The target is a uracil-DNA glycosylase-like domain-containing protein from Ktedonobacterales.

Target sequence: MRILQPKVVLLVGTMAIEAFCGKIKLEDCIGSYIDADGTLFLPLPHPSGVSRWLNDPAHKKLHQRALMLLADWRNRYNL

Starting minibinder: MKISDEEFDKMMKEAIEKYRKKREKGLLYAAVDESVLKMSKEEKKKAFEELYNILKSDEPEIKKAMAYAQLLYLIVLSLQEN

Computed backbone of the complex, before any changes:
């Protein structure tokens, strides 16, 4: 599975993000992406309806930025 | 929509297969937390119904993208359980 070089990789949740990015604050990575040799890595917060990280309005803005990227890539790459 | 347990099982298997095909084509991979959080079948079914309705709707693309990401999380979580 990890042999493939996908166009888009979604990193959903703190543990997935840390496994790829190392120990980093979510507010420092969610809202942007990493292009690694043509593969686009997009960190996303945990999708639960009770995510406390998203209670912060600044974090909601970062989440919205990440979703705008995903929406664009869904159309562009026909995900 | 409201779906039976049997319809949910069938739809989830189809959703998993669509994801596997996208992964095989090199389009998409979803890495999700190895979460200790377990969702019951009823919780998964309710979430699936809501997300699928959004994806079939005329909602804005950003809202559909959110539903898509949540659906992928649900799919991968279900794969980890098997």
């Amino acid at each position: 599975m990890r042999i493939l070089q996908p166009k888009v990789v979604l990193l959903v949740g703190t543990m997935a993000i840390e496994a790829f990015c190392g120990k980093i604050k979510l507010e420092d990575c969610i809202g942007s992406y990493i292009d690694a040799d043509g593969t686009l890595f997009l960190p996303l917060p945990h999708p639960s309806g009770v995510s406390r990280w998203l209670n912060d309005p600044a974090h909601k803005k970062l989440h919205q930025r990440a979703l705008m990227l995903l929406a664009d890539w869904r159309n562009r790459y026909n995900l | 929509m409201k779906i039976s347990d049997e319809e949910f099982d069938k739809m989830m298997k189809e959703a998993i297969e669509k994801y596997r095909k996208k992964r095989e084509k090199g389009l998409l991979y979803a890495a999700v937390d190895e979460s200790v959080l377990k969702m019951s079948k009823e919780e998964k079914k309710k979430a699936f119904e809501e997300l699928y309705n959004i994806l079939k709707s005329d909602e804005p693309e950003i809202k559909k993208a959110m539903a898509y990401a949540q659906l992928l999380y649900l799919i991968v979580l279900s794969l980890q359980e098997n």

All structures and effects described here are model-based predictions, and none has been tested experimentally.

## Round 1: position 68

Substituting Y to D at position 68, in the binder's fourth helix, is predicted to weaken binding. The tyrosine rests against the target's R74 and L79. Aspartate forms a salt bridge with R74 but loses L79, and the pose shifts, rearranging other contacts. The charge pair apparently cannot replace the ring's broad surface. The starting design remains the parent sequence, the best so far and the basis for the next substitution.

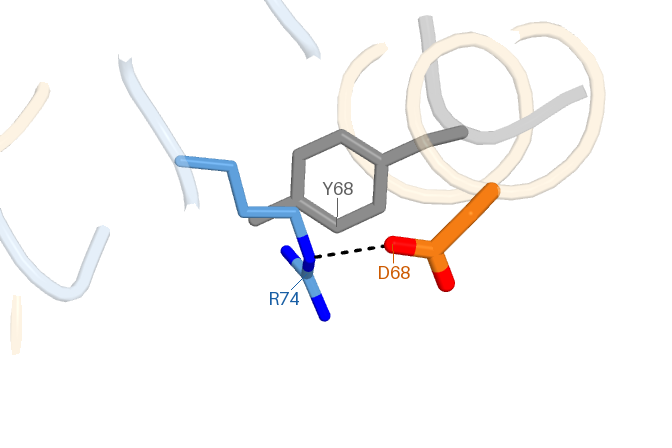
Y to D at position 68 beside target R74, with the old binder laid onto the new pose and the old side chain gray, the new one orange and target residues blue. Each close-up shows one of several predicted models, with close polar atoms joined by dashes; the discussion ignores those that don't recur across predictions.

## Round 2: position 32

With V to I at position 32, in the binder's strand, predicted binding is essentially unchanged. Both side chains are branched and hydrophobic, and both lie against the target's V12. The extra carbon finds no new partner, and valine stays.

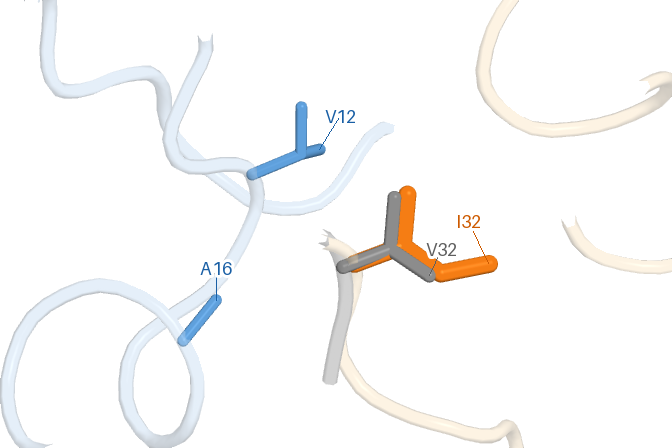
V to I at position 32, with target V12 and A16.

## Round 3: position 63

The variant with K to Q at position 63, in the fourth helix, outperforms the parent sequence in silico. The substitution removes a positive charge, but neither residue makes lasting contact with the target, so the contacts do not explain the gain. Q63 is carried forward.

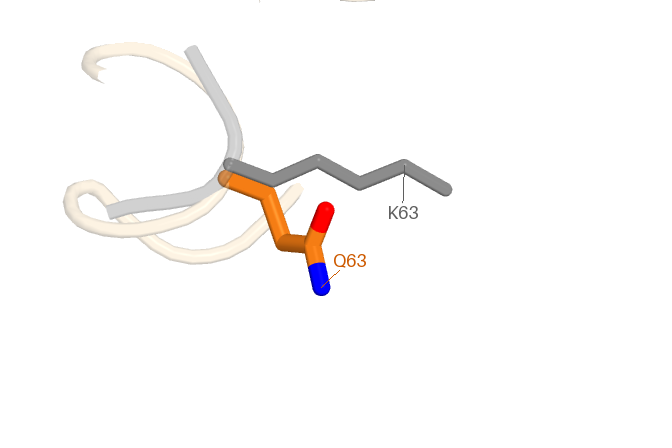
K to Q at position 63, with no target residue near enough to draw.

## Round 4: position 27

L to F at position 27, in the loop before the binder's strand, reduces predicted binding. Both residues hydrogen-bond to the target's V8 backbone to backbone, which needs no particular side chain. Farther away, binder I62 loses touch with target Q64, but the contacts offer no clear cause for the decline. Leucine is retained.

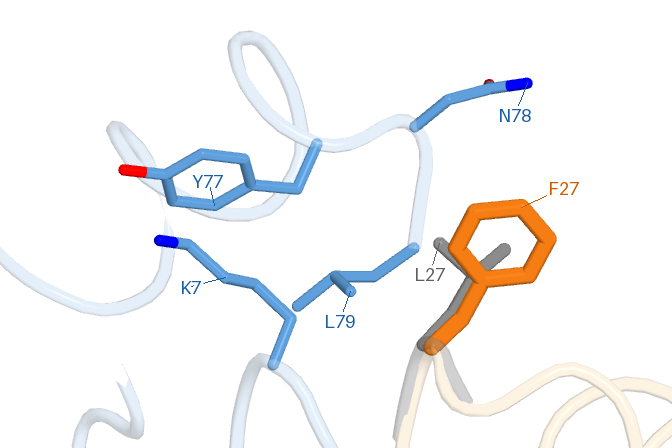
L to F at position 27, with target K7, Y77, N78 and L79.

## Round 5: position 23

R to K at position 23, in the first helix, leaves predicted binding about level. Arginine has no persistent partner on the target, and lysine only grazes the target's L4. This exchange preserves the charge at the edge of the interface, and it is not kept.

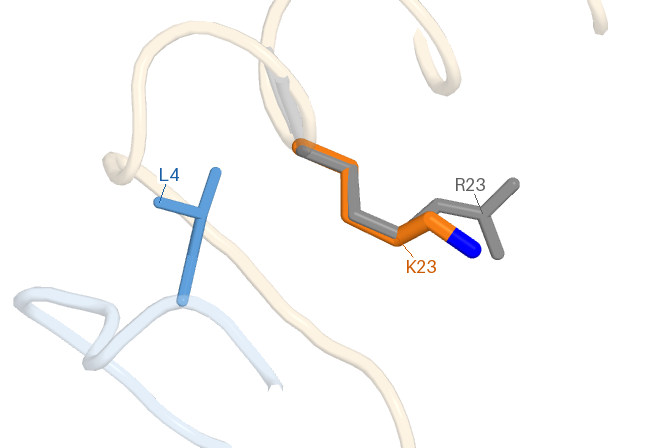
R to K at position 23, with target L4.

## Round 6: position 28

L to Y at position 28, in the binder's strand, is predicted to weaken binding severely. Leucine nestles against V8 and L10, hydrophobic neighbors on one face of a target strand. The tyrosine variant cannot be placed reliably, so its contacts are unknown. A larger, rigid ring with a polar hydroxyl may fit this greasy site poorly. The parent sequence stands.

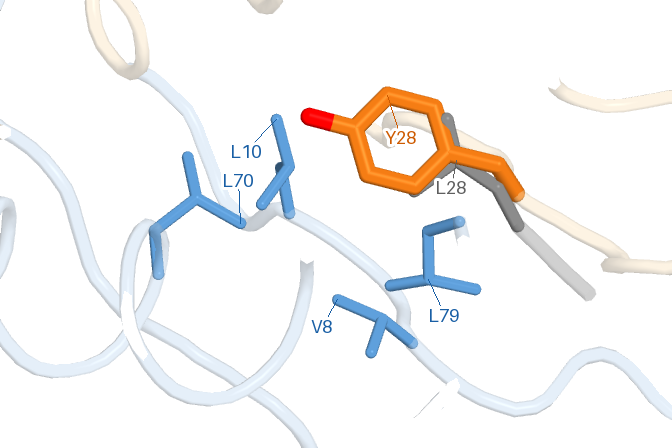
L to Y at position 28, with target V8, L10, L70 and L79.

## Round 7: position 37

L to I at position 37, in the second helix, performs about as well as the parent sequence in silico. Leucine brushes the target's S48, whereas isoleucine settles against its V50. A new hydrophobic contact is thus no guarantee of improvement, and leucine remains.

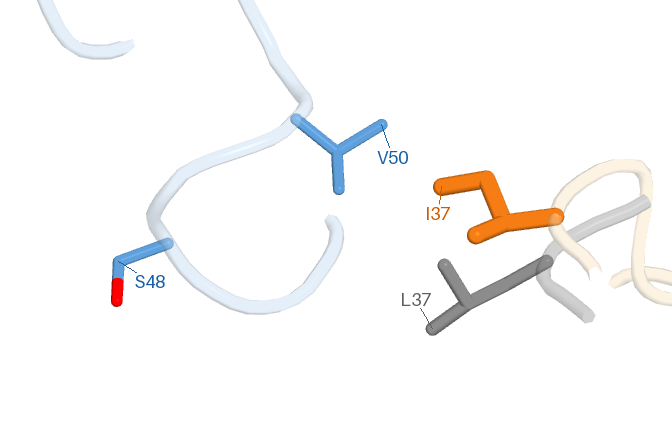
L to I at position 37, with target S48 and V50.

## Round 8: position 62

I to F at position 62, in the fourth helix, is inferior by the score and is dropped. Both side chains meet Q64, L67 and M68 on a target helix. The flat ring may suit that surface less well than a branched chain, although the unchanged partners leave the reason open.

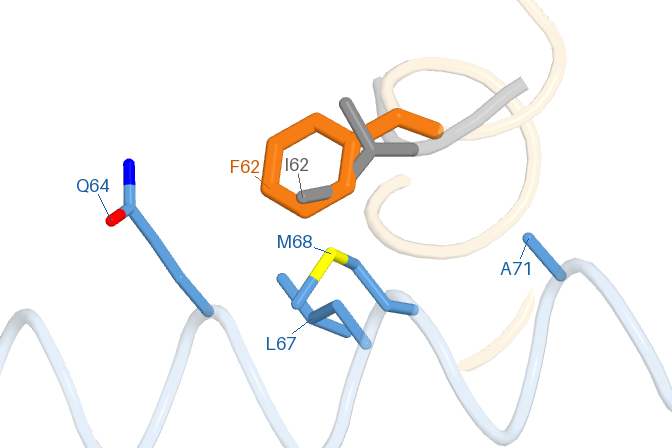
I to F at position 62, with target Q64, L67, M68 and A71.

## Round 9: position 30

A to V at position 30, in the binder's strand, is predicted to strengthen binding. Alanine scarcely reaches the target's L10, while valine sits firmly against it. Valine also favors strand conformations, so it may both fill space and steady the backbone. The gain comes even though binder V32 loosens from target V12 and binder E61 loses its salt bridge to target R74. V30 joins the parent sequence.

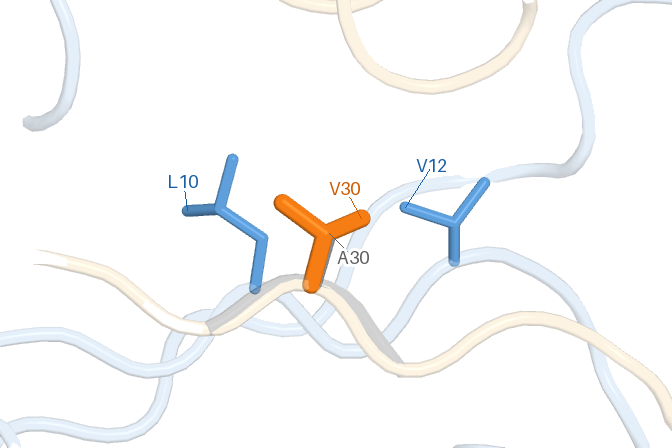
A to V at position 30, with target L10 and V12.

## Round 10: position 32

The variant with V to F at position 32 underperforms in silico. Valine now only skims the target's V12 and A16, and phenylalanine makes fuller contact with V12. Next door, however, binder D33 loses its contact with target G13 and its hydrogen bonds to the backbone of M15 and A16. Since isoleucine was tolerated, the bulkier ring probably displaces this polar anchor. Valine is kept.

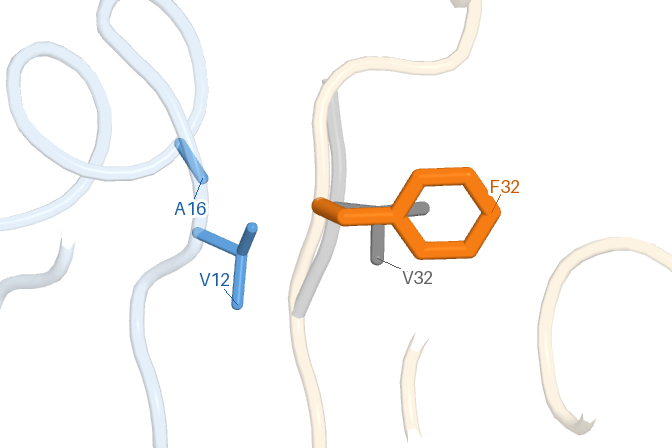
V to F at position 32, with target V12 and A16.

## Round 11: positions 59, 60, 76 and 78

This round combines E to D at position 59, P to E at position 60, V to I at position 76 and S to A at position 78, and predicted binding is improved. Position 59 lies in a loop and the others in the fourth helix. None of the old residues holds a contact with the target, and of the new ones only I76 does, reaching the nonpolar V12 and P47.

Elsewhere, binder V32 regains target V12, S35 hydrogen-bonds to target H46, and L27 replaces L28 against target L79, while the fourth helix loses some contact with target L67 and L70. The longer reach of I76 is a plausible contributor, but no substitution is tested alone. All four are carried forward.

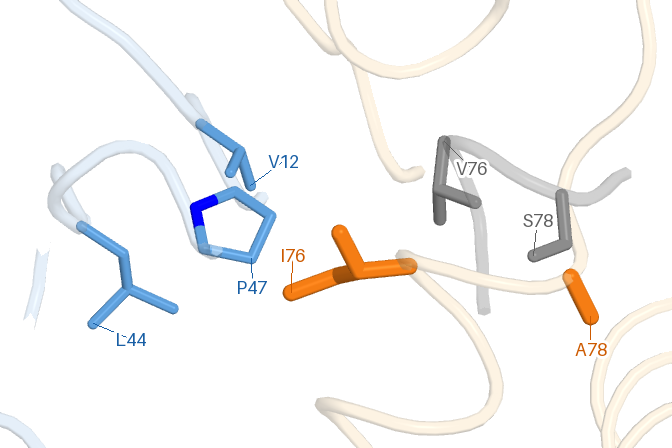
V to I at position 76 and S to A at position 78, with target V12, L44 and P47 and the old binder laid onto the new pose.

## Round 12: position 68

Predicted binding is reduced by Y to V at position 68. Here tyrosine spans the target's L70 and R74. Valine keeps R74 but trades L70 for A71, and binder I54 parts from target L54. Both aspartate and valine now fall short, suggesting that the site rewards tyrosine's size and reach. Y68 stays.

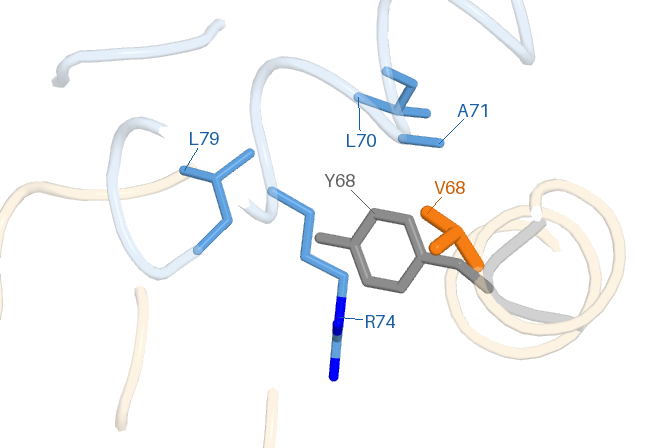
Y to V at position 68, with target L70, A71, R74 and L79.

## Round 13: positions 30, 32, 36 and 39

Together, V to G at position 30, V to G at position 32, V to F at position 36 and M to A at position 39 are far inferior by the score. In the parent sequence, the two strand valines cover target L10 and V12, V36 in the second helix meets target H46 and P47, and M39 in a loop touches target S48. The variant yields no trustworthy pose. Glycines remove hydrophobic surface and tend to destabilize strands, but the blame cannot be apportioned. The set is discarded.

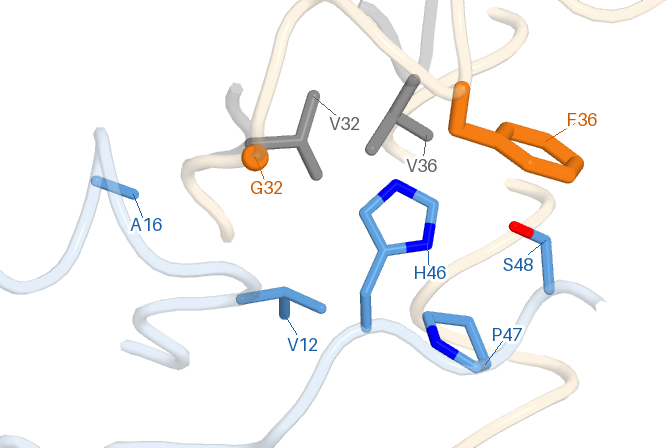
V to F at position 36 and V to G at position 32, with target V12, A16, H46, P47 and S48.

## Round 14: position 28

L to Y at position 28, now on the updated parent sequence, sharply reduces predicted binding. This time there is a pose to inspect: tyrosine keeps the target's V8 but loses L10. Binder Y29 also slips off target V9, although L27 gains a backbone hydrogen bond to target K7. The ring seems to disturb how the two strands fit together, so leucine stays.

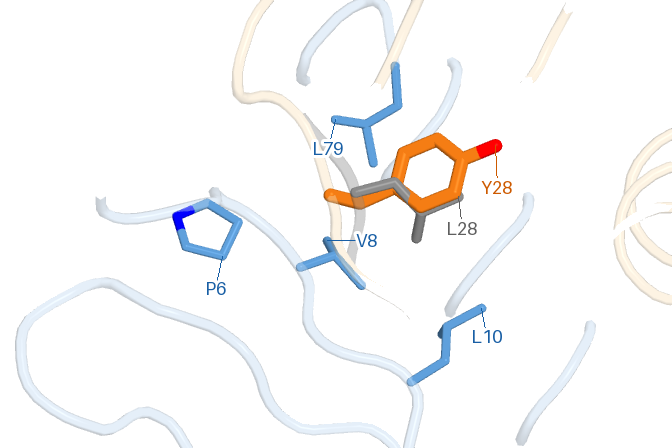
L to Y at position 28, with target P6, V8, L10 and L79.

## Round 15: position 50

After E to A at position 50, in the third helix, predicted binding is much the same. Glutamate has only a glancing contact with the target's S51, and alanine has no lasting one. The charge appears to contribute little, and the parent sequence is left as it is.

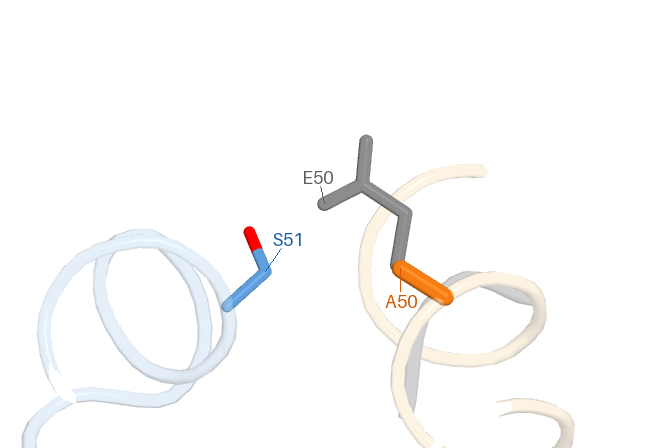
E to A at position 50, with target S51.

## Round 16: position 47

A to L at position 47, also in the third helix, roughly ties with the parent sequence in silico. Leucine turns alanine's faint touch on target P47 and S48 into solid contact, and binder Y73 gains target P47 and V50. Meanwhile, binder M39 loses target S48 and I54 loses target L54. These gains and losses may cancel, and alanine is retained.

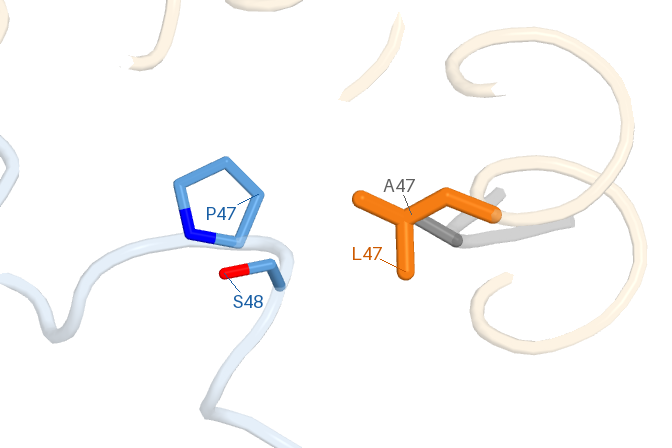
A to L at position 47, with target P47 and S48.

## Round 17: positions 28, 29, 31 and 76

Combining L to Y at position 28, Y to V at position 29, A to Y at position 31 and I to K at position 76 is predicted to weaken binding greatly. The strand keeps its backbone hydrogen bonds, and Y31 adds contacts with target V9, L11 and F20. However, Y28 touches target V8 and L79 but misses L10, V29 keeps target P6 but loses V9, and the charged K76 gives up target V12 and P47. Y28 is very costly alone and could account for the drop, so the other substitutions cannot be judged separately. None is kept.

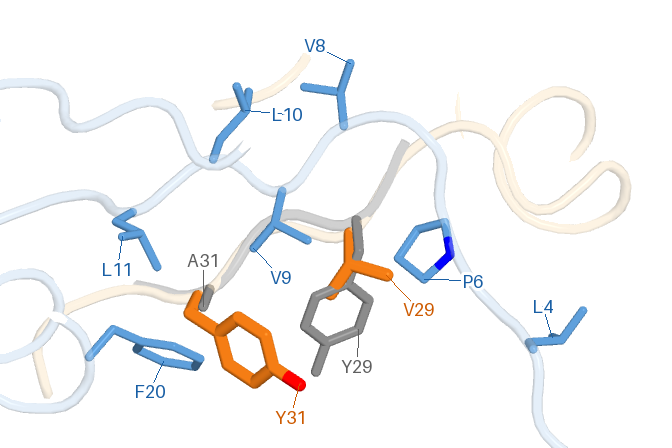
A to Y at position 31 and Y to V at position 29, with target residues including P6, V9, L11 and F20.

## What the target wants

The best design overall comes from round 11 and also carries Q63 and V30. It far outperforms the starting design in silico, with a confidently predicted interface.

Final sequence: MKISDEEFDKMMKEAIEKYRKKREKGLLYVAVDESVLKMSKEEKKKAFEELYNILKSDDEEIQKAMAYAQLLYLIILALQEN

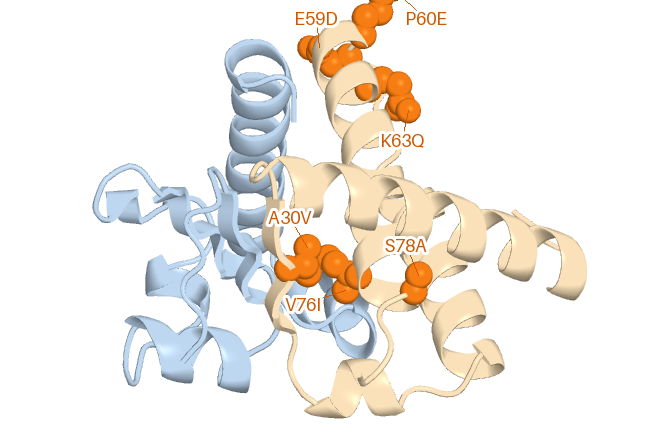
The final complex, with the target pale blue, the binder pale orange and side chains that differ from the start shown as orange spheres.

The predictions favor a binder that pairs a strand with the target's, using backbone hydrogen bonds from binder positions 26 to 33 to target K7, V8, L10 and V12. One face of this strand does best with modest aliphatic side chains: leucine at 28, valine at 30, and valine or isoleucine at 32. On the other, binder Y29 covers target P6 and V9. Just beyond, binder D33 hydrogen-bonds to the backbone of target T14, M15 and A16.

The fourth helix supplies another largely hydrophobic surface. Isoleucine is preferred to phenylalanine at 62, and tyrosine to the smaller residues tried at 68, against target L70 and R74. Isoleucine at 76 bridges target V12 and P47, though its individual benefit is unproven. The substitutions tried at binder positions 23, 37, 47 and 50 make little difference.

The predictions argue most strongly against tyrosine at 28, and also against phenylalanine at 27 or 32 and giving up the ring at 68 for a salt bridge. Stripping the strand's valines is suspect too, although it is tried only alongside other substitutions.